Q: A phenylalanine sits on a loop among acidic residues in the target, sulfur reduction protein DsrE from Methanobacteriales. How does a nanobody binder meet it?

The target is: MKSALIIIDRAPYGCENAFSGLYIVIACLNSSLDADVLLMEDGVYAAVADQVSEAIGYPNVEELTYLIFPEGSVFVHERSLKERGLEEEDLVEAAEIINDEELHEILSAKSETAILKI

The starting nanobody is: EVKLVESGGGLVQPGGSLRLSCAASGRISSIPSMGWYRQTPGKQRDLVAGISNRGYTKYGDSVKGRFTISRDNTKNTVYLQMNSLKPEDTAVYYCAARILLRGEGLPRMYWGQGTQVTVSS

Predicted structure:
Amino acid sequence: MKSALIIIDRAPYGCENAFSGLYIVIACLNSSLDADVLLMEDGVYAAVADQVSEAIGYPNVEELTYLIFPEGSVFVHERSLKERGLEEEDLVEAAEIINDEELHEILSAKSETAILKI
Amino acid sequence: EVKLVESGGGLVQPGGSLRLSCAASGRISSIPSMGWYRQTPGKQRDLVAGISNRGYTKYGDSVKGRFTISRDNTKNTVYLQMNSLKPEDTAVYYCAARILLRGEGLPRMYWGQGTQVTVSS
């Protein structure tokens, strides 16, 4: 087991799933395990800059993605963004937008990658 | 296989400038991030600067305002412009990159061999 991929595909209302996923990535990186987060479907809302975290007292997503960068990546699925009317300008700066071909390549990851969907 | 080739280190007087470069080669699909780390004897390797493929940057507190990171995506090369150098900047500087190799699925971190930067009067 050499790496982890955390997939977040549910909206962050209540915020627990998205923040838990980002904290798991941070913990993995602190233990010298390669780790990335993939936001897709409704999970892409976790990368929208700012306003949700203020309402619930959690750190904003930009602060968490700052801790992950550059050792880990925050991948955001392009099609999921388009389906929801979201654009690059709506996202935290560290977000890395990926298309369907890139997503397929990521999900075809070798067996040494642990995949956790939350 | 991946190769990171660093250049530009050396000896410089306080207040001087150096420019580091690092080129990545191999069967590379993408490079989500590139950056520079530095290490002094007996200490952990610290982030100096990182840059994403979209141009997002992050700097260590002690170098912010004096160092500038940039990258040329067509050459898979990252640069570190170091101005107003201080004796405290003396260290081995390592190029690092998160590289997705063709067929690998997810990026992994790769490191250069390191280059010595010495700032002394």

A: All structures and outcomes here are computed predictions, not experimental results. With each chain numbered sequentially, not by an antibody scheme, that phenylalanine is target F69. The binder's CDR2 gathers around it with S52, Y56 and K58, while framework Y37 and CDR3's R98 reach target E71.

Q: With that design as the template, would the mutations P32N, S52I and R54N compromise its hold?

A: Unlikely; the predicted hold stays about the same. In CDR2, N54 gives up arginine's salt bridge to target E88 but hydrogen-bonds to the target's E93 backbone, and I52 adds contact with target A94. CDR1's N32 takes over from N53 in bonding to target E96. Gains and losses may cancel.

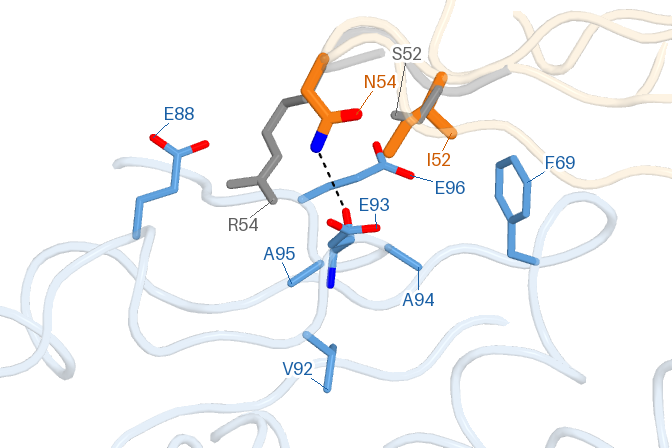
R54N and S52I, with old side chains gray and new ones orange, appear beside target F69, E88 and E93 in blue. These views use one predicted model apiece and draw its polar contacts as dashes; only those that persist from model to model count as bonds in the text.

Q: What consequence do G50Y and G103Q have for binding?

A: Predicted binding becomes far weaker, with no reliable bound arrangement. G50 in CDR2 grazes target F69 and P70, and G103 in CDR3 grazes target E105. A tyrosine may not fit beside the F69 loop, though either mutation could be responsible.

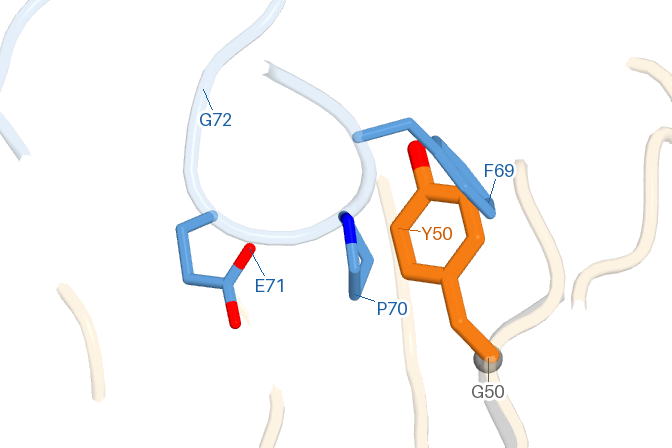
G50Y is laid onto the template's pose beside target F69 and P70.

Q: If we swap in S52D, Y56N and K58H, does the binder hold on differently?

A: Yes, its modelled hold is far weaker and its placement uncertain. All three original side chains touch target F69, and K58 also hydrogen-bonds to the target backbone at Y66 and F69. Replacing them together probably dismantles the cradle around the phenylalanine.

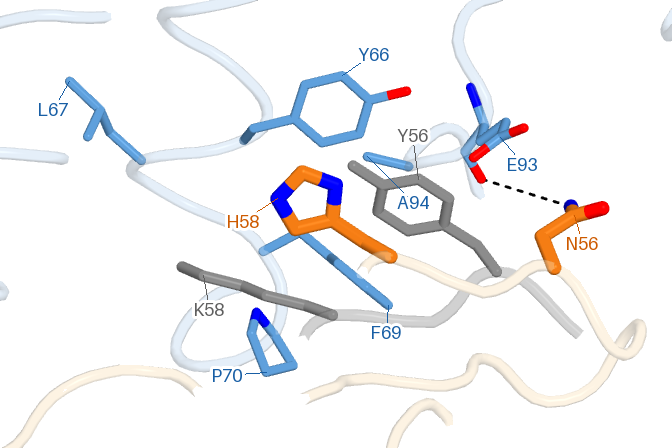
K58H and Y56N are shown with target Y66, F69 and E93.

Q: Would N53H with R54N compromise the hold?

A: Yes, severely in the prediction, which settles on no dependable pose. In the template, N53 hydrogen-bonds to target E96 and R54 pairs with target E88. R54N is tolerated in the first variant, so the histidine or the combination may be the trouble.

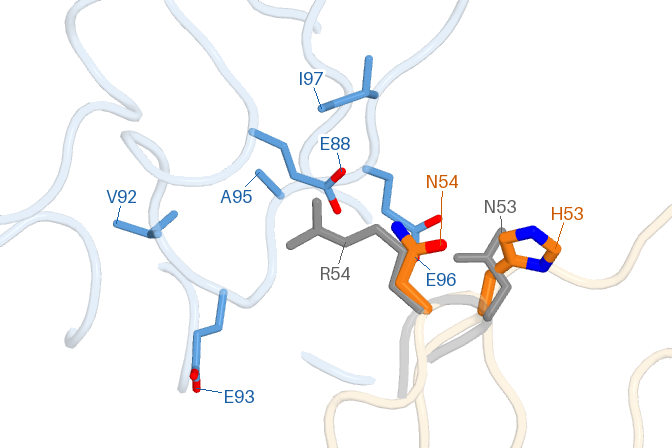
N53H and R54N are overlaid on the template's pose near target E88 and E96.

Q: What does N53Y alone do to binding?

A: Computed binding becomes far weaker. The tyrosine rests against target E96 without asparagine's hydrogen bond, and binder S33 and L106 lose packing against target P70 and I106, respectively. A bulky ring seems a poor partner for this carboxylate.

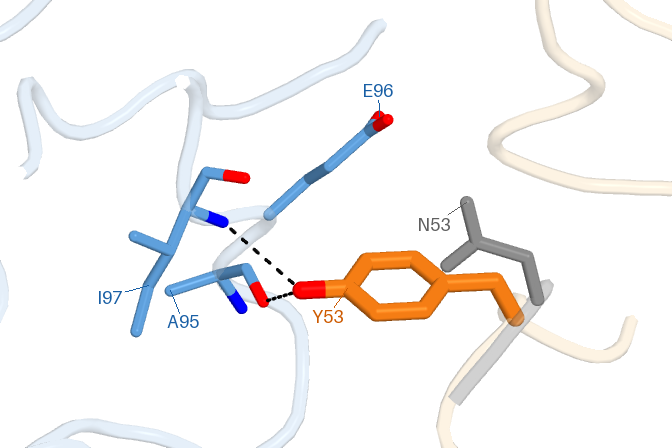
N53Y is shown beside target A95, E96 and I97.

Q: Does the S52N variant hold on any differently?

A: Yes, it is predicted to hold better, and it becomes the template. N52 keeps the contact with target F69 and adds a hydrogen bond to the target's E93 backbone, plausibly because the amide reaches farther than serine's hydroxyl. That apparently outweighs losses elsewhere, including N53's bond to target E96 and R98's salt bridge to target D34.

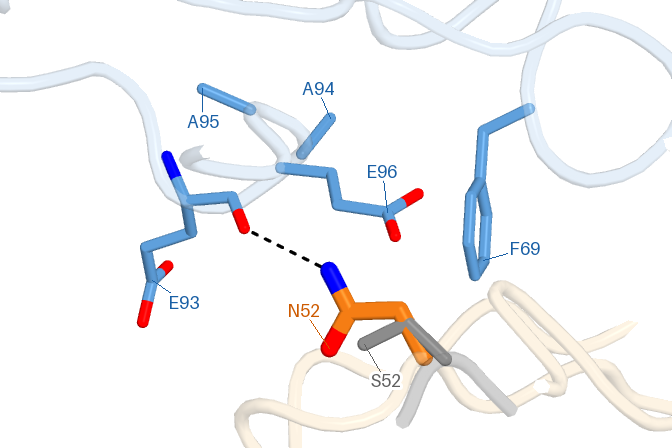
S52N appears with target F69, E93 and E96.

Q: Would S33T, G50R and R54Y loosen the hold?

A: Yes, a large loss is expected, and no trustworthy pose emerges. Template S33, in CDR1, bonds to the target's P70 backbone, while R54 now bonds to the target backbone at E88, V92, E93 and A95. Tyrosine could hardly reproduce that network, and enlarging G50 may cause crowding, but the effects are not separated.

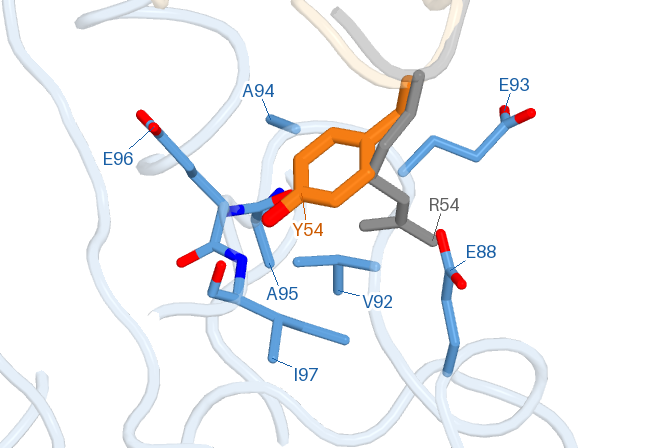
R54Y is superimposed on the template's pose near target E88, V92, E93 and A95.

Q: What consequence does R98K have?

A: Essentially none for predicted binding, so the template stays. Lysine preserves the salt bridge to target D36 and the bond to the target's E71 backbone. Either positive side chain seems to serve.

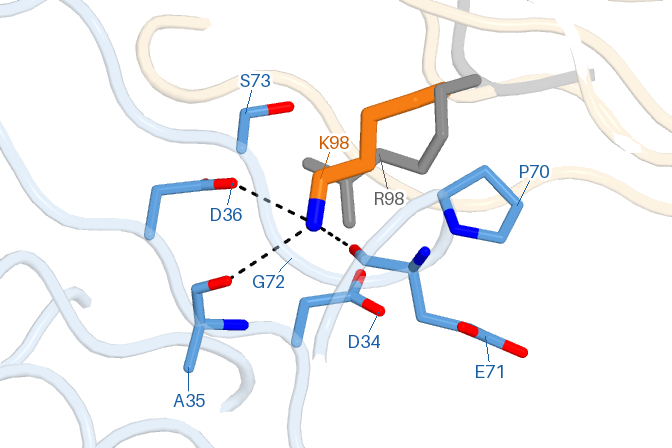
R98K is shown with target D34, D36 and E71.

Q: If we swap in N53R together with R98K, is the hold different?

A: Yes, the modelled hold improves, and both mutations enter the template. Where N53 only brushes target E96, R53 forms salt bridges with target E96 and E102 and bonds to the I97 backbone there. Binder S30 also gains a bond to target E102. Since R98K alone is neutral, the gain probably comes from putting a long, positive side chain between two acids.

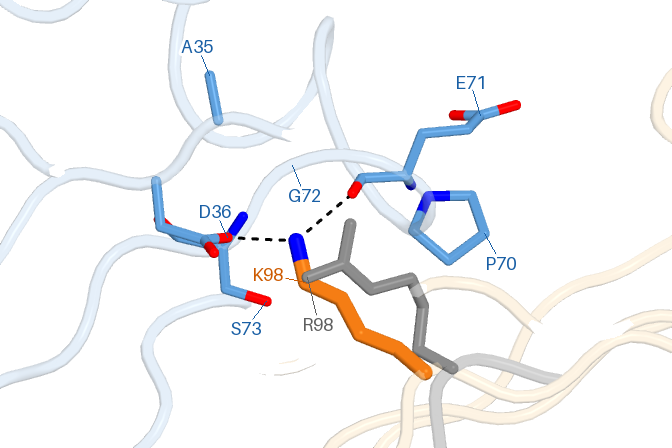
R98K appears beside target D36, E71 and S73.

Q: Would R108E compromise the hold?

A: Unlikely; the predicted hold is about the same. This CDR3 charge reversal removes a salt bridge to target E112 and leaves no lasting contact in its place, suggesting that the pair contributes little.

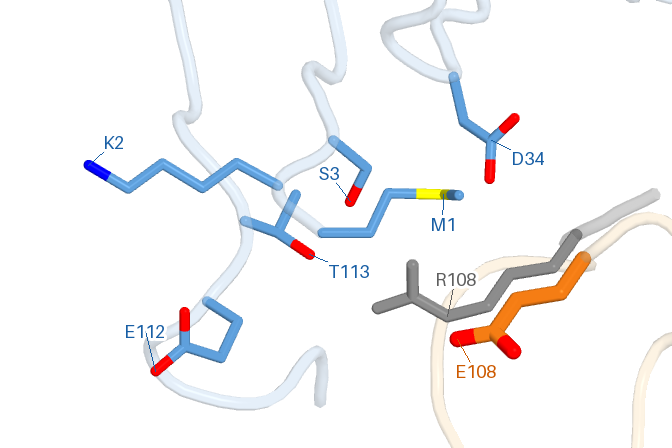
R108E is shown near target K2, E112 and T113.

Q: What happens to binding with N52I, G103D and R108T?

A: It is predicted to weaken. I52 still touches target F69 and E96 but cannot make asparagine's hydrogen bonds to target E93 and E96. D103 brings a negative charge near target E105, and T108 drops the seemingly dispensable bridge to target E112. The first two mutations are the likelier causes.

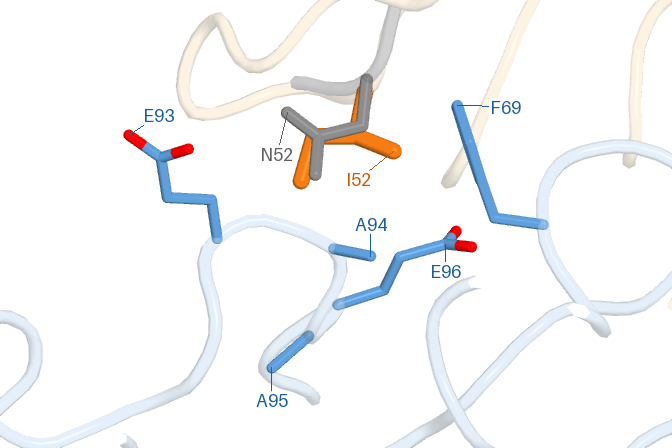
N52I appears among target F69, E93 and E96.

Q: Does the binder hold on differently with L106N?

A: Not really; the computed hold is much as before. Leucine at this CDR3 position lies against target L5 and T113, and asparagine keeps only the latter. That hydrophobic contact looks optional.

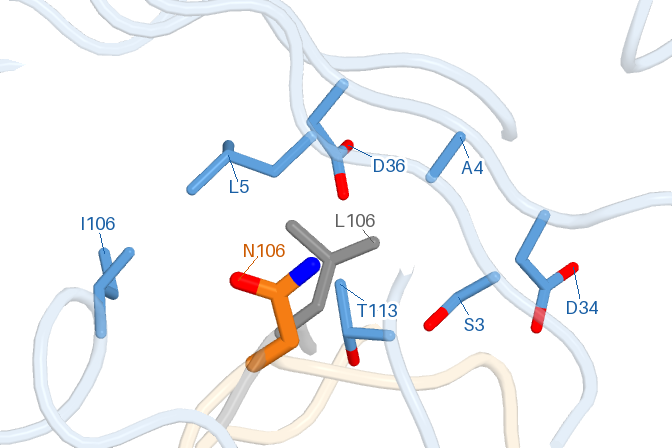
L106N is shown with target L5, I106 and T113.

Q: Would S33V and L100Y weaken the hold?

A: Probably not; the prediction hardly moves, and the template stays. V33 trades a hydrogen bond to the target's P70 backbone for packing against that proline. In CDR3, Y100 keeps leucine's contact with target I106 but loses target E102 and E105. Both positions appear to have some latitude.

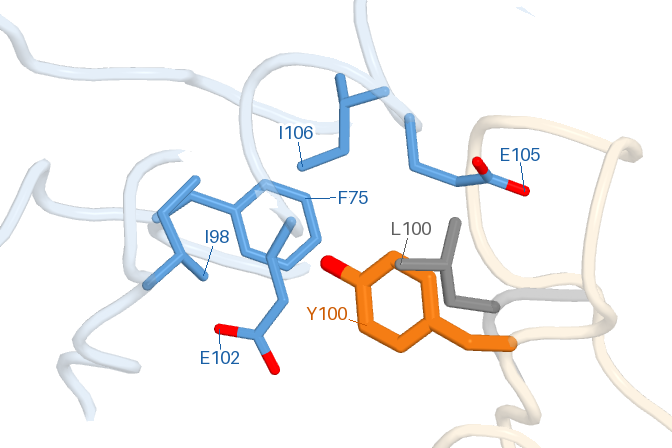
L100Y appears beside target E102, E105 and I106.

Q: What consequence do N52T and R54L have?

A: Predicted binding becomes far weaker, without a convincing pose. In the template, both residues hydrogen-bond to the target backbone around E93. Threonine is shorter than asparagine, and leucine has neither side-chain donors nor a charge for target E88, so the pair probably releases this loop.

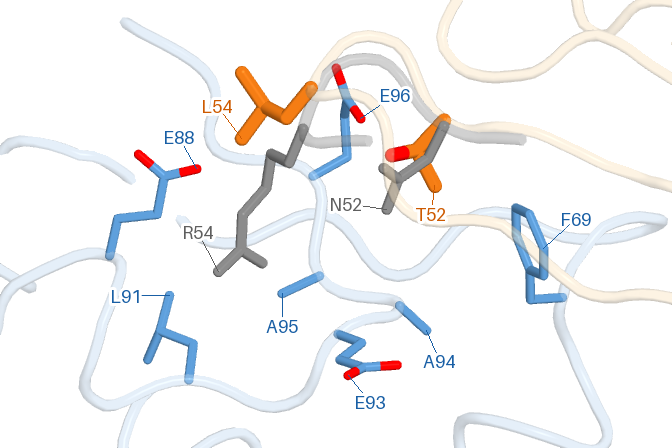
N52T and R54L are shown with target F69, E88 and E93.

Q: If we swap in R53H, R54Y and L100K, does the hold change?

A: Yes, the modelled hold weakens. H53 merely leans on target E96, and Y54 skims target E88 and A95, so both arginines' salt bridges and backbone bonds are gone. K100 replaces leucine's packing with a salt bridge to target E105, which apparently cannot compensate.

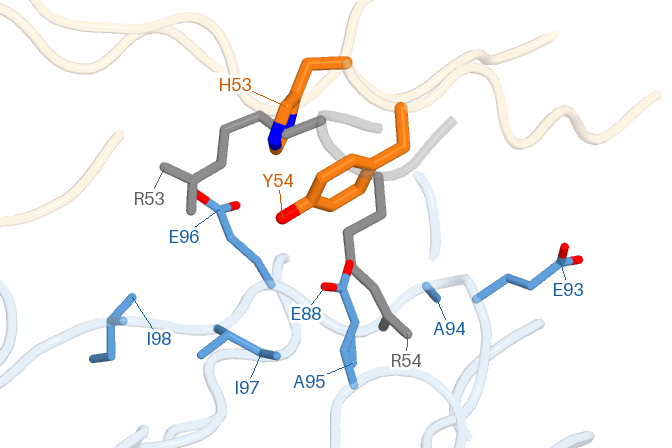
R53H and R54Y appear near target E88, A95 and E96.

Q: Would E104D compromise the hold?

A: Unlikely; it is expected to stay the same. E104 in CDR3 has no persistent partner, and aspartate only grazes target E105, A109, K110 and S111, so shortening the acid probably disturbs little.

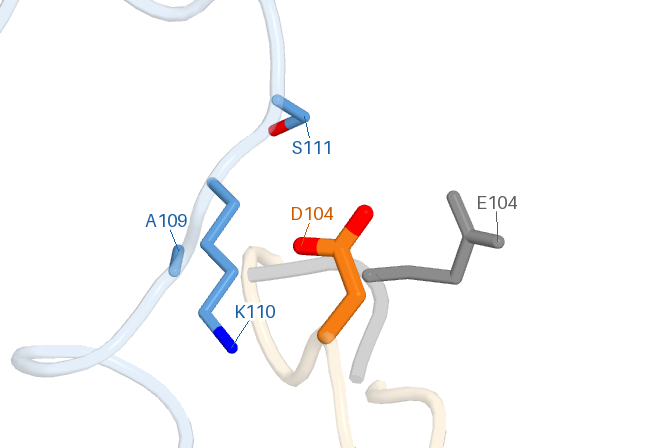
E104D is shown beside target A109, K110 and S111.

Q: What do N52R and E104W do to binding?

A: Computed binding becomes weaker. R52 retains target F69 and the bond to target E93, loses target E96, and gains a salt bridge to target E88. Meanwhile, R54 loses its packing and backbone bond at that same glutamate, so the arginines may compete. W104 makes only glancing contacts, though it cannot be ruled out.

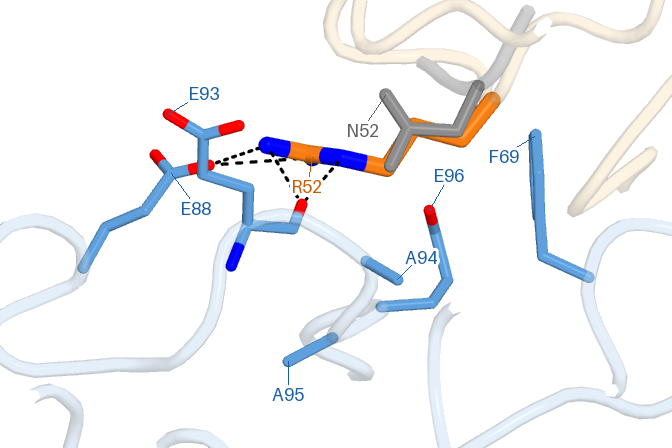
N52R appears with target F69, E88 and E93.

Q: With Y56F, E104R and L106S swapped in, does the binder hold on differently?

A: Yes, it is predicted to hold better, and all three are carried forward. F56 covers the same target residues as tyrosine: Y66, F69, E93 and A94. R104 just brushes target E105 and K110, and S106 largely lets go of target L5 and T113. The contacts do not explain the gain, although exchanging a negative charge for a positive one may suit this acidic surface.

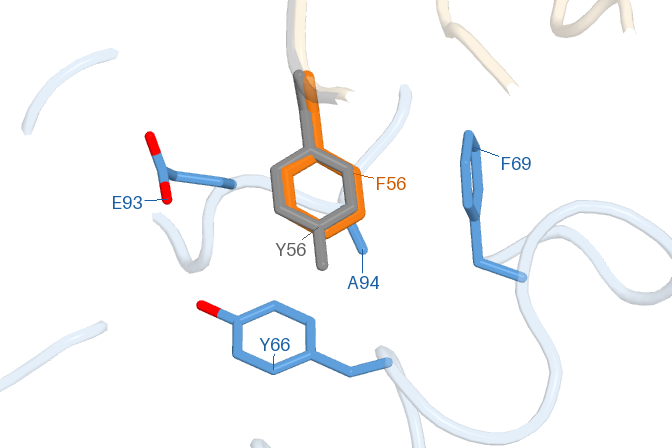
Y56F is shown against target Y66, F69, E93 and A94.

Q: Would N52T and M109L compromise the hold?

A: Yes, the predicted hold weakens. T52 still touches target F69 but lacks the bond to the target's E93 backbone. In CDR3, L109 loses methionine's contact with target E71, while its backbone bonds to target D34. The missing bond at position 52 fits earlier losses, but neither mutation is isolated.

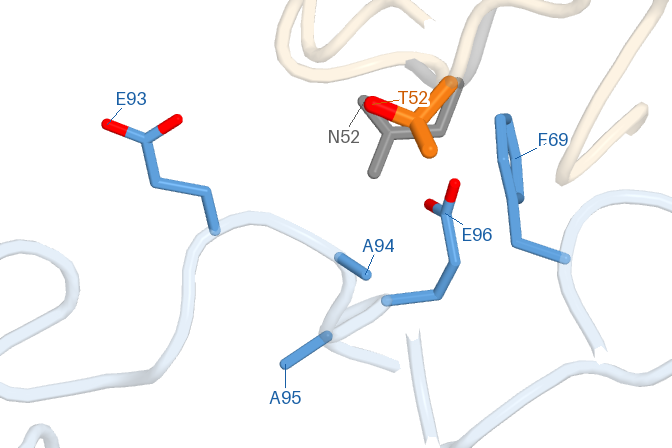
N52T appears beside target F69, E93 and E96.

Q: Which design ranks best overall?

A: The one carrying S52N, N53R, Y56F, R98K, E104R and L106S. It is predicted to bind far better than the start, with a confidently modelled interface.

Its sequence is: EVKLVESGGGLVQPGGSLRLSCAASGRISSIPSMGWYRQTPGKQRDLVAGINRRGFTKYGDSVKGRFTISRDNTKNTVYLQMNSLKPEDTAVYYCAAKILLRGRGSPRMYWGQGTQVTVSS

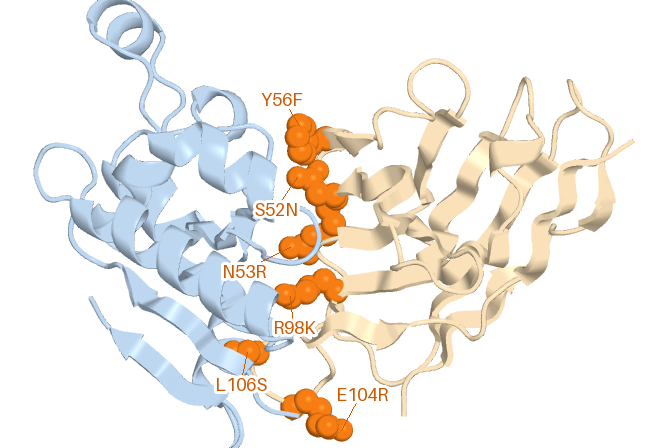
The whole final complex shows the target in pale blue and the binder in pale orange, with side chains that differ from the start as orange spheres.

Q: What does this target want from a binder?

A: The predictions favor a CDR2 that encloses target F69 and supplies hydrogen bonds and positive charge around it. That means an aromatic ring at binder position 56, lysine at 58 and asparagine at 52, the last two reaching the target backbone. It also means arginine at 53 for target E96 and E102, and at 54 for target E88 and the loop that follows. Outside CDR2, either lysine or arginine at 98 pairs with target D36, and framework Y37 and L47, never varied here, meet target E71 and P70.

Binder positions 104, 106 and 108 look tolerant. The predictions disfavor a ring at 53 and, on the evidence of combined mutations only, bulk at G50, replacing N52, or stripping R54 of its bonds without compensation. Positive charge seems most useful where it finds an acid of its own without displacing a neighbor.